# Designing a minibinder against a Bacteroidota carboxypeptidase regulatory-like domain

How can a helical binder grip a surface that mixes oily and charged groups? On this carboxypeptidase regulatory-like domain-containing protein from Bacteroidota, the site spans strands and loops where tyrosine and isoleucine lie among glutamates and lysines. A partner must cover the nonpolar parts without stranding the charges.

Target sequence: MFCGDVDRIFILFKLYFLNKNFGLMKALLFIIPLTIVSYSLYNHWNVSASPVIIRGKVVAKQSNVPVQQAYIHITAGEEEAITAKDGSFIIKTWQSLPVECTVEHKDFIKRKMTITDNNNLIIVLQAK

Starting binder, 91 residues: PLEEVAEHFRRYLDLDALSEMINEAFDRHSAEEIIESLREFVEEAAERDEDYRFHARIFLYRLARLARQRYAGDPEAFMRIAEIILDFLAR

Computed backbone of the complex, before any changes:
Amino acid sequence: MFCGDVDRIFILFKLYFLNKNFGLMKALLFIIPLTIVSYSLYNHWNVSASPVIIRGKVVAKQSNVPVQQAYIHITAGEEEAITAKDGSFIIKTWQSLPVECTVEHKDFIKRKMTITDNNNLIIVLQAK
Amino acid sequence: PLEEVAEHFRRYLDLDALSEMINEAFDRHSAEEIIESLREFVEEAAERDEDYRFHARIFLYRLARLARQRYAGDPEAFMRIAEIILDFLAR
């Protein structure tokens, strides 16, 4: 009582494909070329992912005096800025709004806030 | 080499120039020279006032970011750099 050799081999091959290699093997014939192309486009990191430009000023709460040399960061060491003498700053982020940012200054209380609008942002700091 | 970069940054507060100068230091010096210069910098900075240490933190954040990129192929060197920076920042 022996099953047909061809049918059994075919069934085992199918089961092996479905369990271990199915999605991987079939997908690889289409996915590998597509992945290579996508990887190349992604590696250009490039013009397709325009950064969000955030502009604003930092001022002191009571006086409305511009706060220069304030350190603003979304990602320290990368997405960061230091305010100019007029308190203005420009920061780039590749994250979508809203984003959290931190504003620090040696003479002011550190403030964390969420940025929802990228133009004419006014950040108010309270003196220590 | 890092002392000069940190001094220039503290004077001009120019983040783009900072990145260029850090990368130039990485190109001109070995990892061991960078590590020794960093150790000397953080030892002196720890004794300085709050204003100096504030700017030192900003410098060290950028240095750590660039070192991660530069030493991606030398994880031992990066980990030594990161340890020195993290020890200073924890103070």

All structures and effects described here are computed predictions about the interface, and none is measured. Each round makes replacements in the current lead, the best binder so far, and is judged against it.

## Round 1: R62T

Binder Arg62, in helix 4, packs against target Gly77, hydrogen-bonds to its backbone and forms a salt bridge with target Glu80. What happens with threonine here?

The replacement is predicted to be severely damaging. Thr62 hardly reaches either partner, the binder shifts, and its Phe54 and Ile58 lose contact with target Tyr71 and Ile82, respectively. Arginine's length and charge probably anchor the helix.

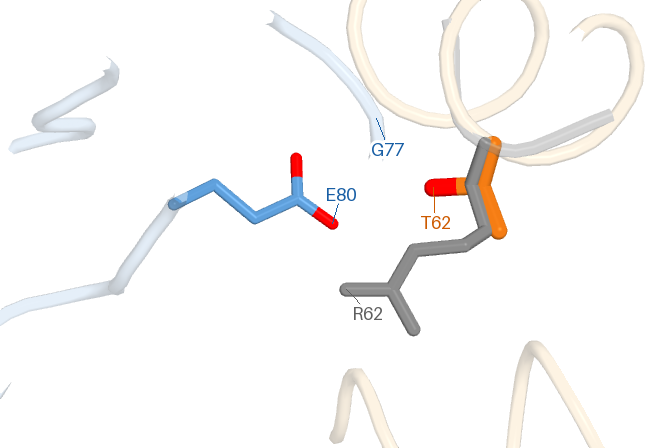
R62T near target Gly77 and Glu80, with the old binder overlaid on the new pose, the old side chain gray, the new one orange and target residues blue. Throughout, dashed lines are the polar contacts of just the one model drawn; only those that persist from model to model count as bonds in the text.

## Round 2: R65A

One turn along, binder Arg65 lies against target Gly77 and Glu78, pairing with the latter's charge. How does alanine fare?

The predicted effect is positive, and this becomes the current lead. Ala65 still touches both residues, while binder Arg68 takes over the salt bridge. Binder Arg62 trades packing on target Gly77 for Glu80, and the Phe54 and Ile58 contacts lost in round 1 disappear here too. Arg65 may be dispensable because a neighbor can supply its charge.

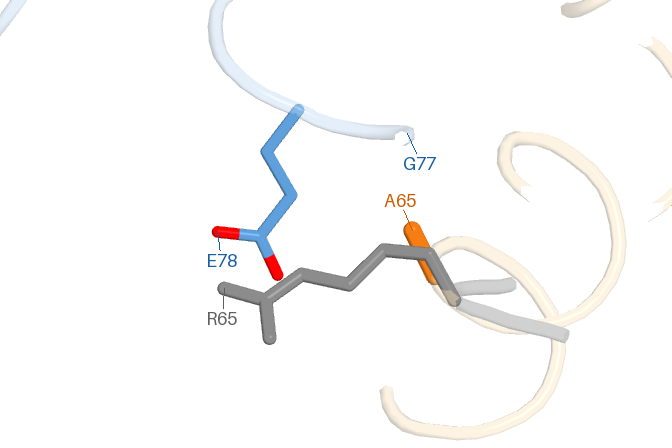
R65A beside target Gly77 and Glu78.

## Round 3: L13V/E44R/Y61R

Binder Leu13, in a loop, touches target Gln69 and Ile82, and binder Tyr61, in helix 4, rests on target Tyr71 and Ala76. Glu44, in helix 3, has no stable partner. What do valine and two arginines do?

The combination is predicted to be very damaging. Val13 keeps its contacts and Arg44 gains none. Arg61 adds a salt bridge to target Glu104, but the binder moves, losing Arg57's bridge to that glutamate and Arg62's backbone hydrogen bond. The two arginines near Glu104 may compete.

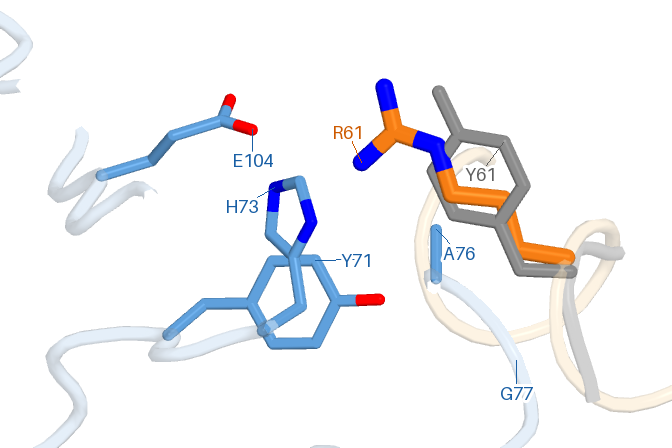
Y61R with target Tyr71, His73, Ala76, Gly77 and Glu104.

## Round 4: I58N

Binder Ile58, in the middle of helix 4, packs against target Tyr71. Can polar asparagine stand in?

The predicted effect is strongly negative, and no reliable binding arrangement emerges. An amide of similar size probably cannot reproduce isoleucine's nonpolar fit against the ring.

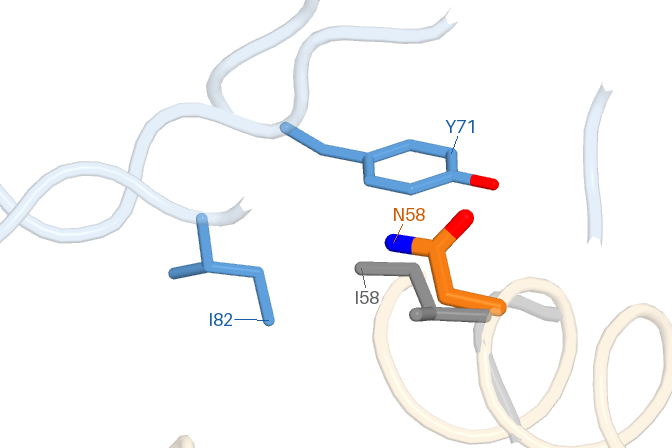
I58N overlaid on the earlier pose, near target Tyr71 and Ile82.

## Round 5: Y61R

What if binder Tyr61, lying against target Tyr71 and Ala76, becomes arginine on its own?

This is predicted to be damaging. Arg61 keeps target Ala76, leaves Tyr71 and pairs with Glu104, while the pose shifts and binder Arg57 again loses its bridge. The new charge seems only to displace an existing partner.

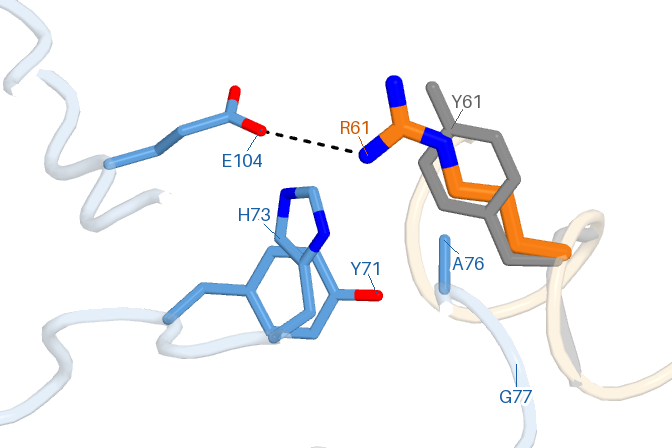
Y61R with target Tyr71, Ala76 and Glu104, the old binder overlaid on the new pose.

## Round 6: L15M

Binder Leu15, in helix 2, covers target Glu80, Ala81 and Ile82. How does flexible methionine compare?

Its predicted effect is negative. Met15 loses target Ala81, although binder Ile58 regains Ile82. Leucine's branched tip may fit this stretch of strand more closely.

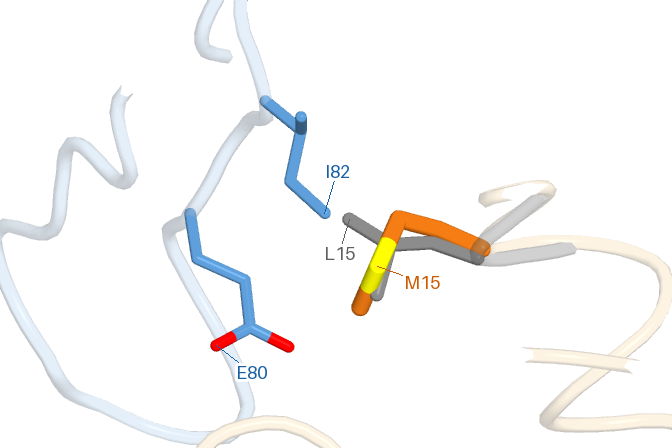
L15M against target Glu80 and Ile82, the old binder overlaid on the new pose.

## Round 7: F9I/L15A/R57S

Binder Phe9, in helix 1, touches target Ile82; binder Leu15 spans target Glu80 to Ile82; and binder Arg57, in helix 4, pairs with target Glu104. What follows when all three shrink?

The set is predicted to be highly damaging, leaving no dependable pose. Reduced nonpolar coverage and the missing charge could both contribute.

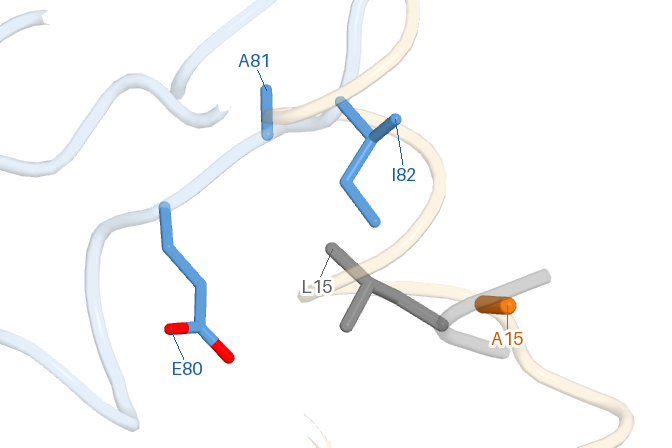
L15A overlaid on the earlier pose, beside target Glu80, Ala81 and Ile82.

## Round 8: F54Y

Binder Phe54, in helix 4, rests against target Glu104 and His105. What does adding a hydroxyl do?

The predicted effect is negative. Yet Tyr54 makes backbone hydrogen bonds with the target, engaging Gln69, Tyr71 and Glu104, and packs against His105 and Lys106. These contacts do not explain the result, though burying a hydroxyl may cost more than its bonds repay.

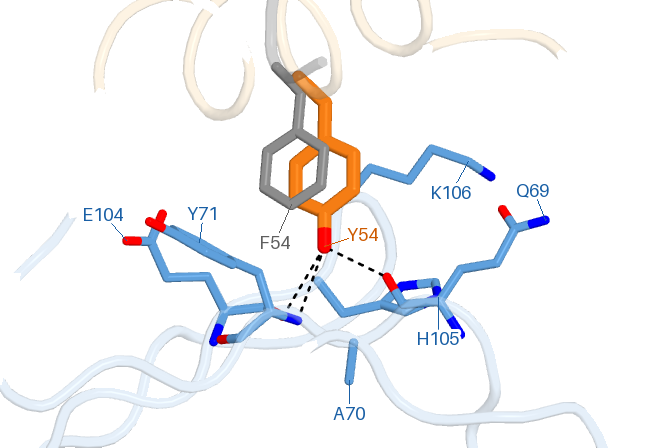
F54Y among target Gln69, Tyr71, Glu104, His105 and Lys106.

## Round 9: M21Q/R57K

Binder Met21, in helix 2, has no lasting target contact, while binder Arg57 bridges to target Glu104. How do glutamine and lysine perform?

The pair is predicted to be advantageous and is carried forward. Gln21 makes no steady contact either, Lys57 preserves the bridge, and the binder shifts, with Ile58 regaining target Ile82. That packing may explain the gain, but neither replacement can be credited alone.

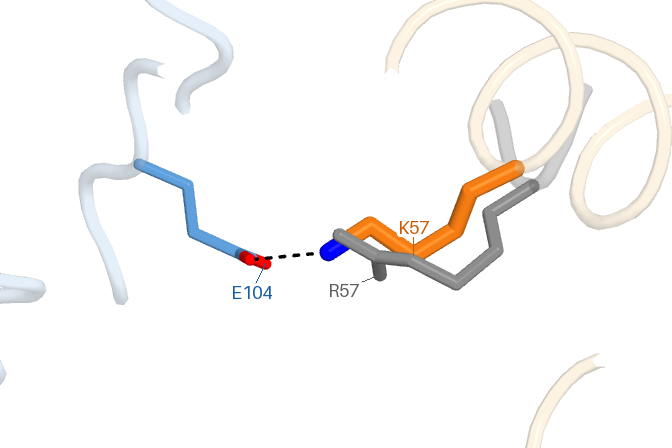
R57K beside target Glu104.

## Round 10: D51L/A65D

In helix 4, binder Asp51 touches target Lys106, and binder Ala65 touches target Gly77 and Glu78. What comes of removing one acid and adding another?

The predicted effect is sharply negative, with no trustworthy pose. Asp65 might repel target Glu78, and Leu51 offers the lysine no polar partner; either could matter.

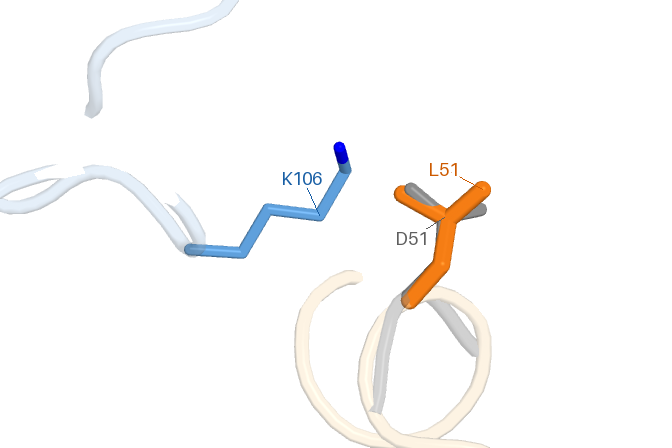
D51L overlaid on the earlier pose, near target Lys106.

## Round 11: D51Q/Y61N/L86E

Binder Asp51 meets target Lys106, binder Tyr61 lies on target Tyr71 and Ala76, and Leu86, in helix 5, has no steady partner. What do two amides and a glutamate bring?

Together they are predicted to be advantageous, giving a new current lead. Gln51 retains the lysine contact, and Glu86 gains no partner. Asn61 keeps target Ala76 and hydrogen-bonds to Tyr71. That bond may help, although its share cannot be separated from the other changes.

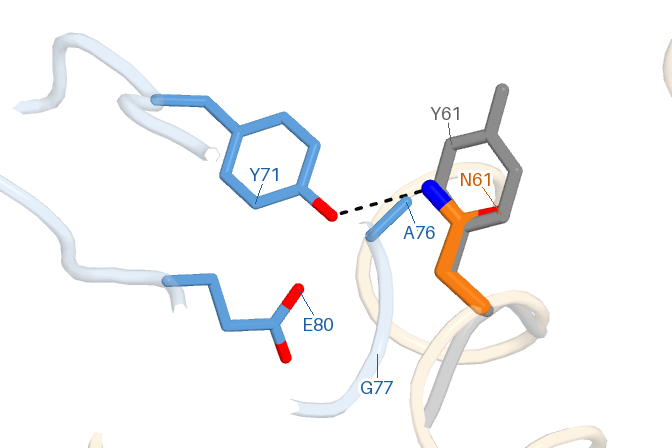
Y61N with target Tyr71, Ala76, Gly77 and Glu80.

## Round 12: Q51K/K57R

Binder Gln51 leans on target Lys106, and binder Lys57 pairs with target Glu104. What if the first becomes lysine and the second reverts to arginine?

The predicted effect is negative, although both contacts survive. Lys51 may repel the target's lysine, or arginine may fit position 57 less well, consistent with round 9.

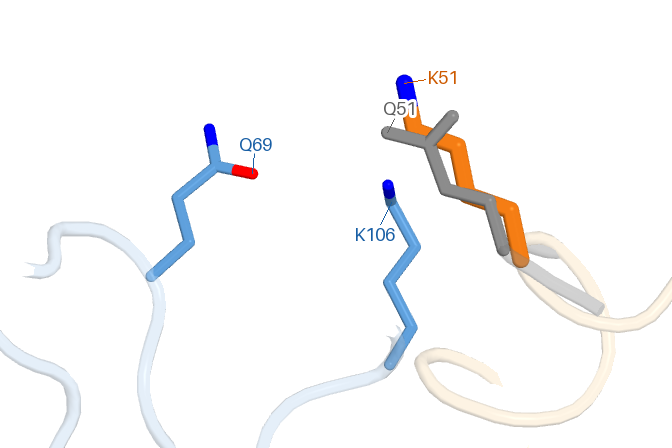
Q51K near target Gln69 and Lys106.

## Round 13: L13H

Binder Leu13 now packs only against target Gln69. Does histidine suit this loop position?

It is predicted to be damaging. His13 keeps the packing and adds a hydrogen bond to target Gln69, so the contacts leave the decline unexplained. The loop may simply accommodate leucine better.

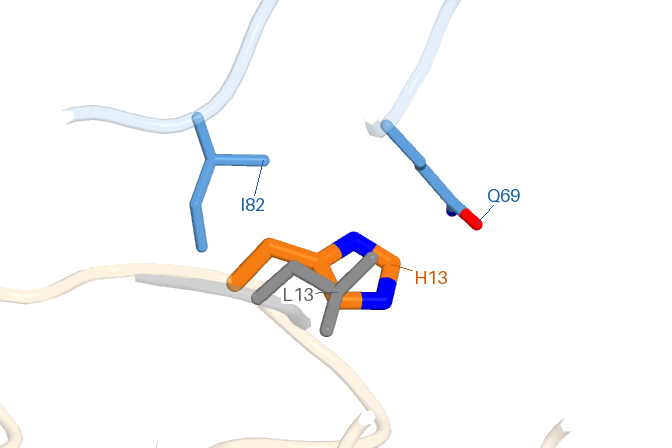
L13H near target Gln69 and Ile82.

## Round 14: I58F

Binder Ile58 contacts both target Tyr71 and Ile82. What happens with a larger nonpolar side chain?

Phenylalanine is predicted to be severely damaging, and no credible pose is found. Its ring may be too bulky. Alongside I58N, this suggests that both shape and nonpolar character matter here.

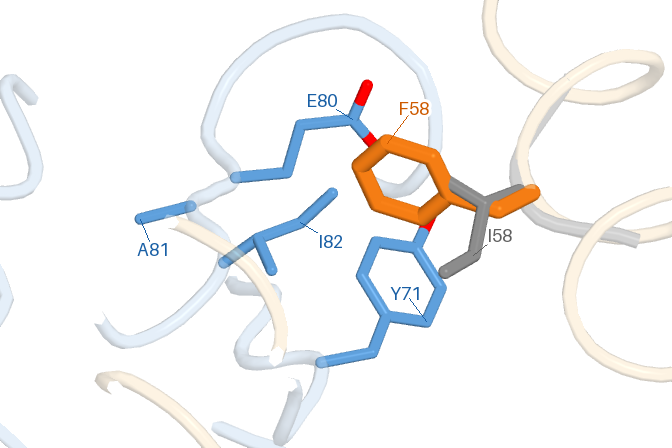
I58F overlaid on the earlier pose, among target Tyr71, Glu80, Ala81 and Ile82.

## Round 15: L13Q/L15Q/R62Y

Binder Leu13 touches target Gln69, binder Leu15 covers target Glu80 to Ile82, and binder Arg62 holds target Gly77 and Glu80. Can two glutamines and a tyrosine take their places?

The predicted effect is strongly negative, and the model cannot place the binder with confidence. Losing two nonpolar side chains and the arginine's charge together probably removes several supports.

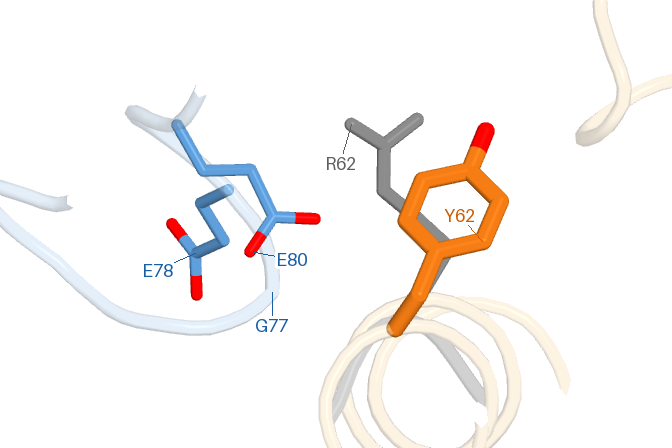
R62Y overlaid on the earlier pose, near target Gly77, Glu78 and Glu80.

## Round 16: Q51E/I58F

Binder Gln51 touches target Lys106, while binder Ile58 meets target Tyr71 and Ile82. How does a glutamate fare alongside the phenylalanine?

This pair is predicted to be very damaging, again without a reliable pose. I58F does as much alone, so little can be learned about Glu51.

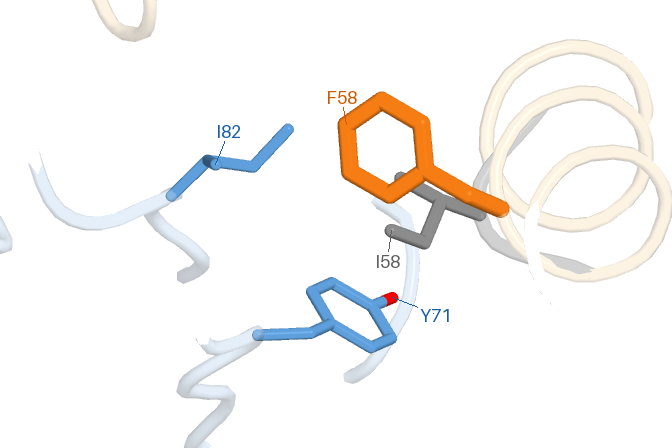
I58F overlaid on the earlier pose, beside target Tyr71 and Ile82.

## Round 17: L13I/L15I/E50R

Binder Leu13 meets target Gln69, and binder Leu15 meets target Glu80 to Ile82. Binder Glu50, in helix 4, touches target Lys106 and bridges to Lys128. What do two isoleucines and a charge reversal do?

The predicted effect is heavily negative. The isoleucines keep the old contacts, with Ile13 adding target Ile82, but Arg50 exchanges the salt bridge for a hydrogen bond to target Lys106's backbone. The binder shifts: its Phe54 gains Lys106, while its Phe9, Arg62 and Ala65 lose packing on target Ile82, Glu80 and Glu78, respectively. Repulsion from the lysines and altered branching are both plausible causes.

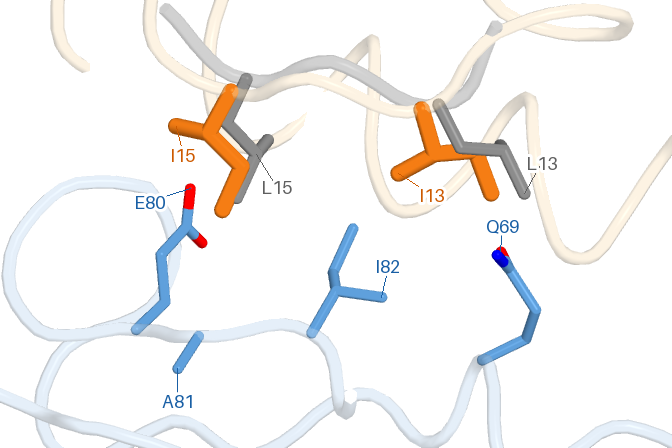
L15I and L13I with target Gln69, Glu80, Ala81 and Ile82, the old binder overlaid on the new pose.

## The design carrying M21Q/D51Q/R57K/Y61N/R65A/L86E

The round 11 design is the best overall. It is predicted to be far better than the start, with a confidently modelled interface.

Final binder: PLEEVAEHFRRYLDLDALSEQINEAFDRHSAEEIIESLREFVEEAAERDEQYRFHAKIFLNRLAALARQRYAGDPEAFMRIAEIIEDFLAR

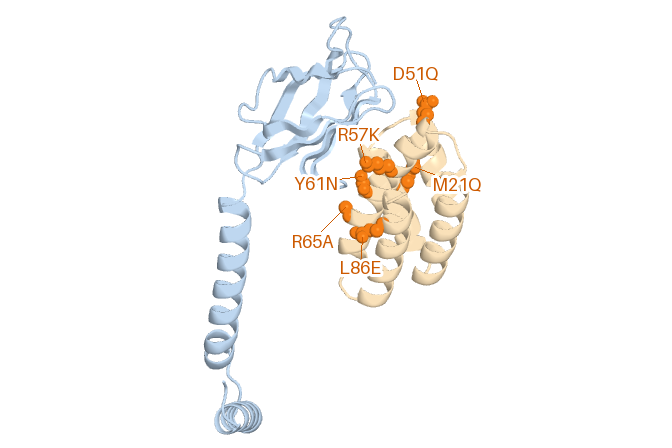
The whole final complex, with the target pale blue, the binder pale orange and side chains that differ from the start as orange spheres.

## What this target wants from a binder

The predictions favor a closely fitted nonpolar center. Binder Ile58 spans target Tyr71 and Ile82, supported by Phe9 and Leu15 on Ile82 and by Phe54 on Tyr71, Glu104 and His105. Binder Leu13 covers target Gln69.

Around this center they favor complementary charges: binder Arg62 for target Glu80 and the Gly77 backbone, Lys57 for target Glu104, and Glu50 for target Lys128. Small Ala65 suits the surface at target Gly77 and Glu78. Binder Asn61 and Gln51 place neutral amides beside target Tyr71 and Lys106, though these, like Lys57, are favored only in combination with other replacements.

The predictions argue against shortening binder Arg62, making position 58 polar or bulky, swapping Leu15 for methionine, or adding a rival arginine at 61. Like charges facing each other also look unfavorable, on less direct evidence. Extra hydrogen bonds are no guarantee: binder Tyr54 and His13 both add them, and both are predicted to be damaging.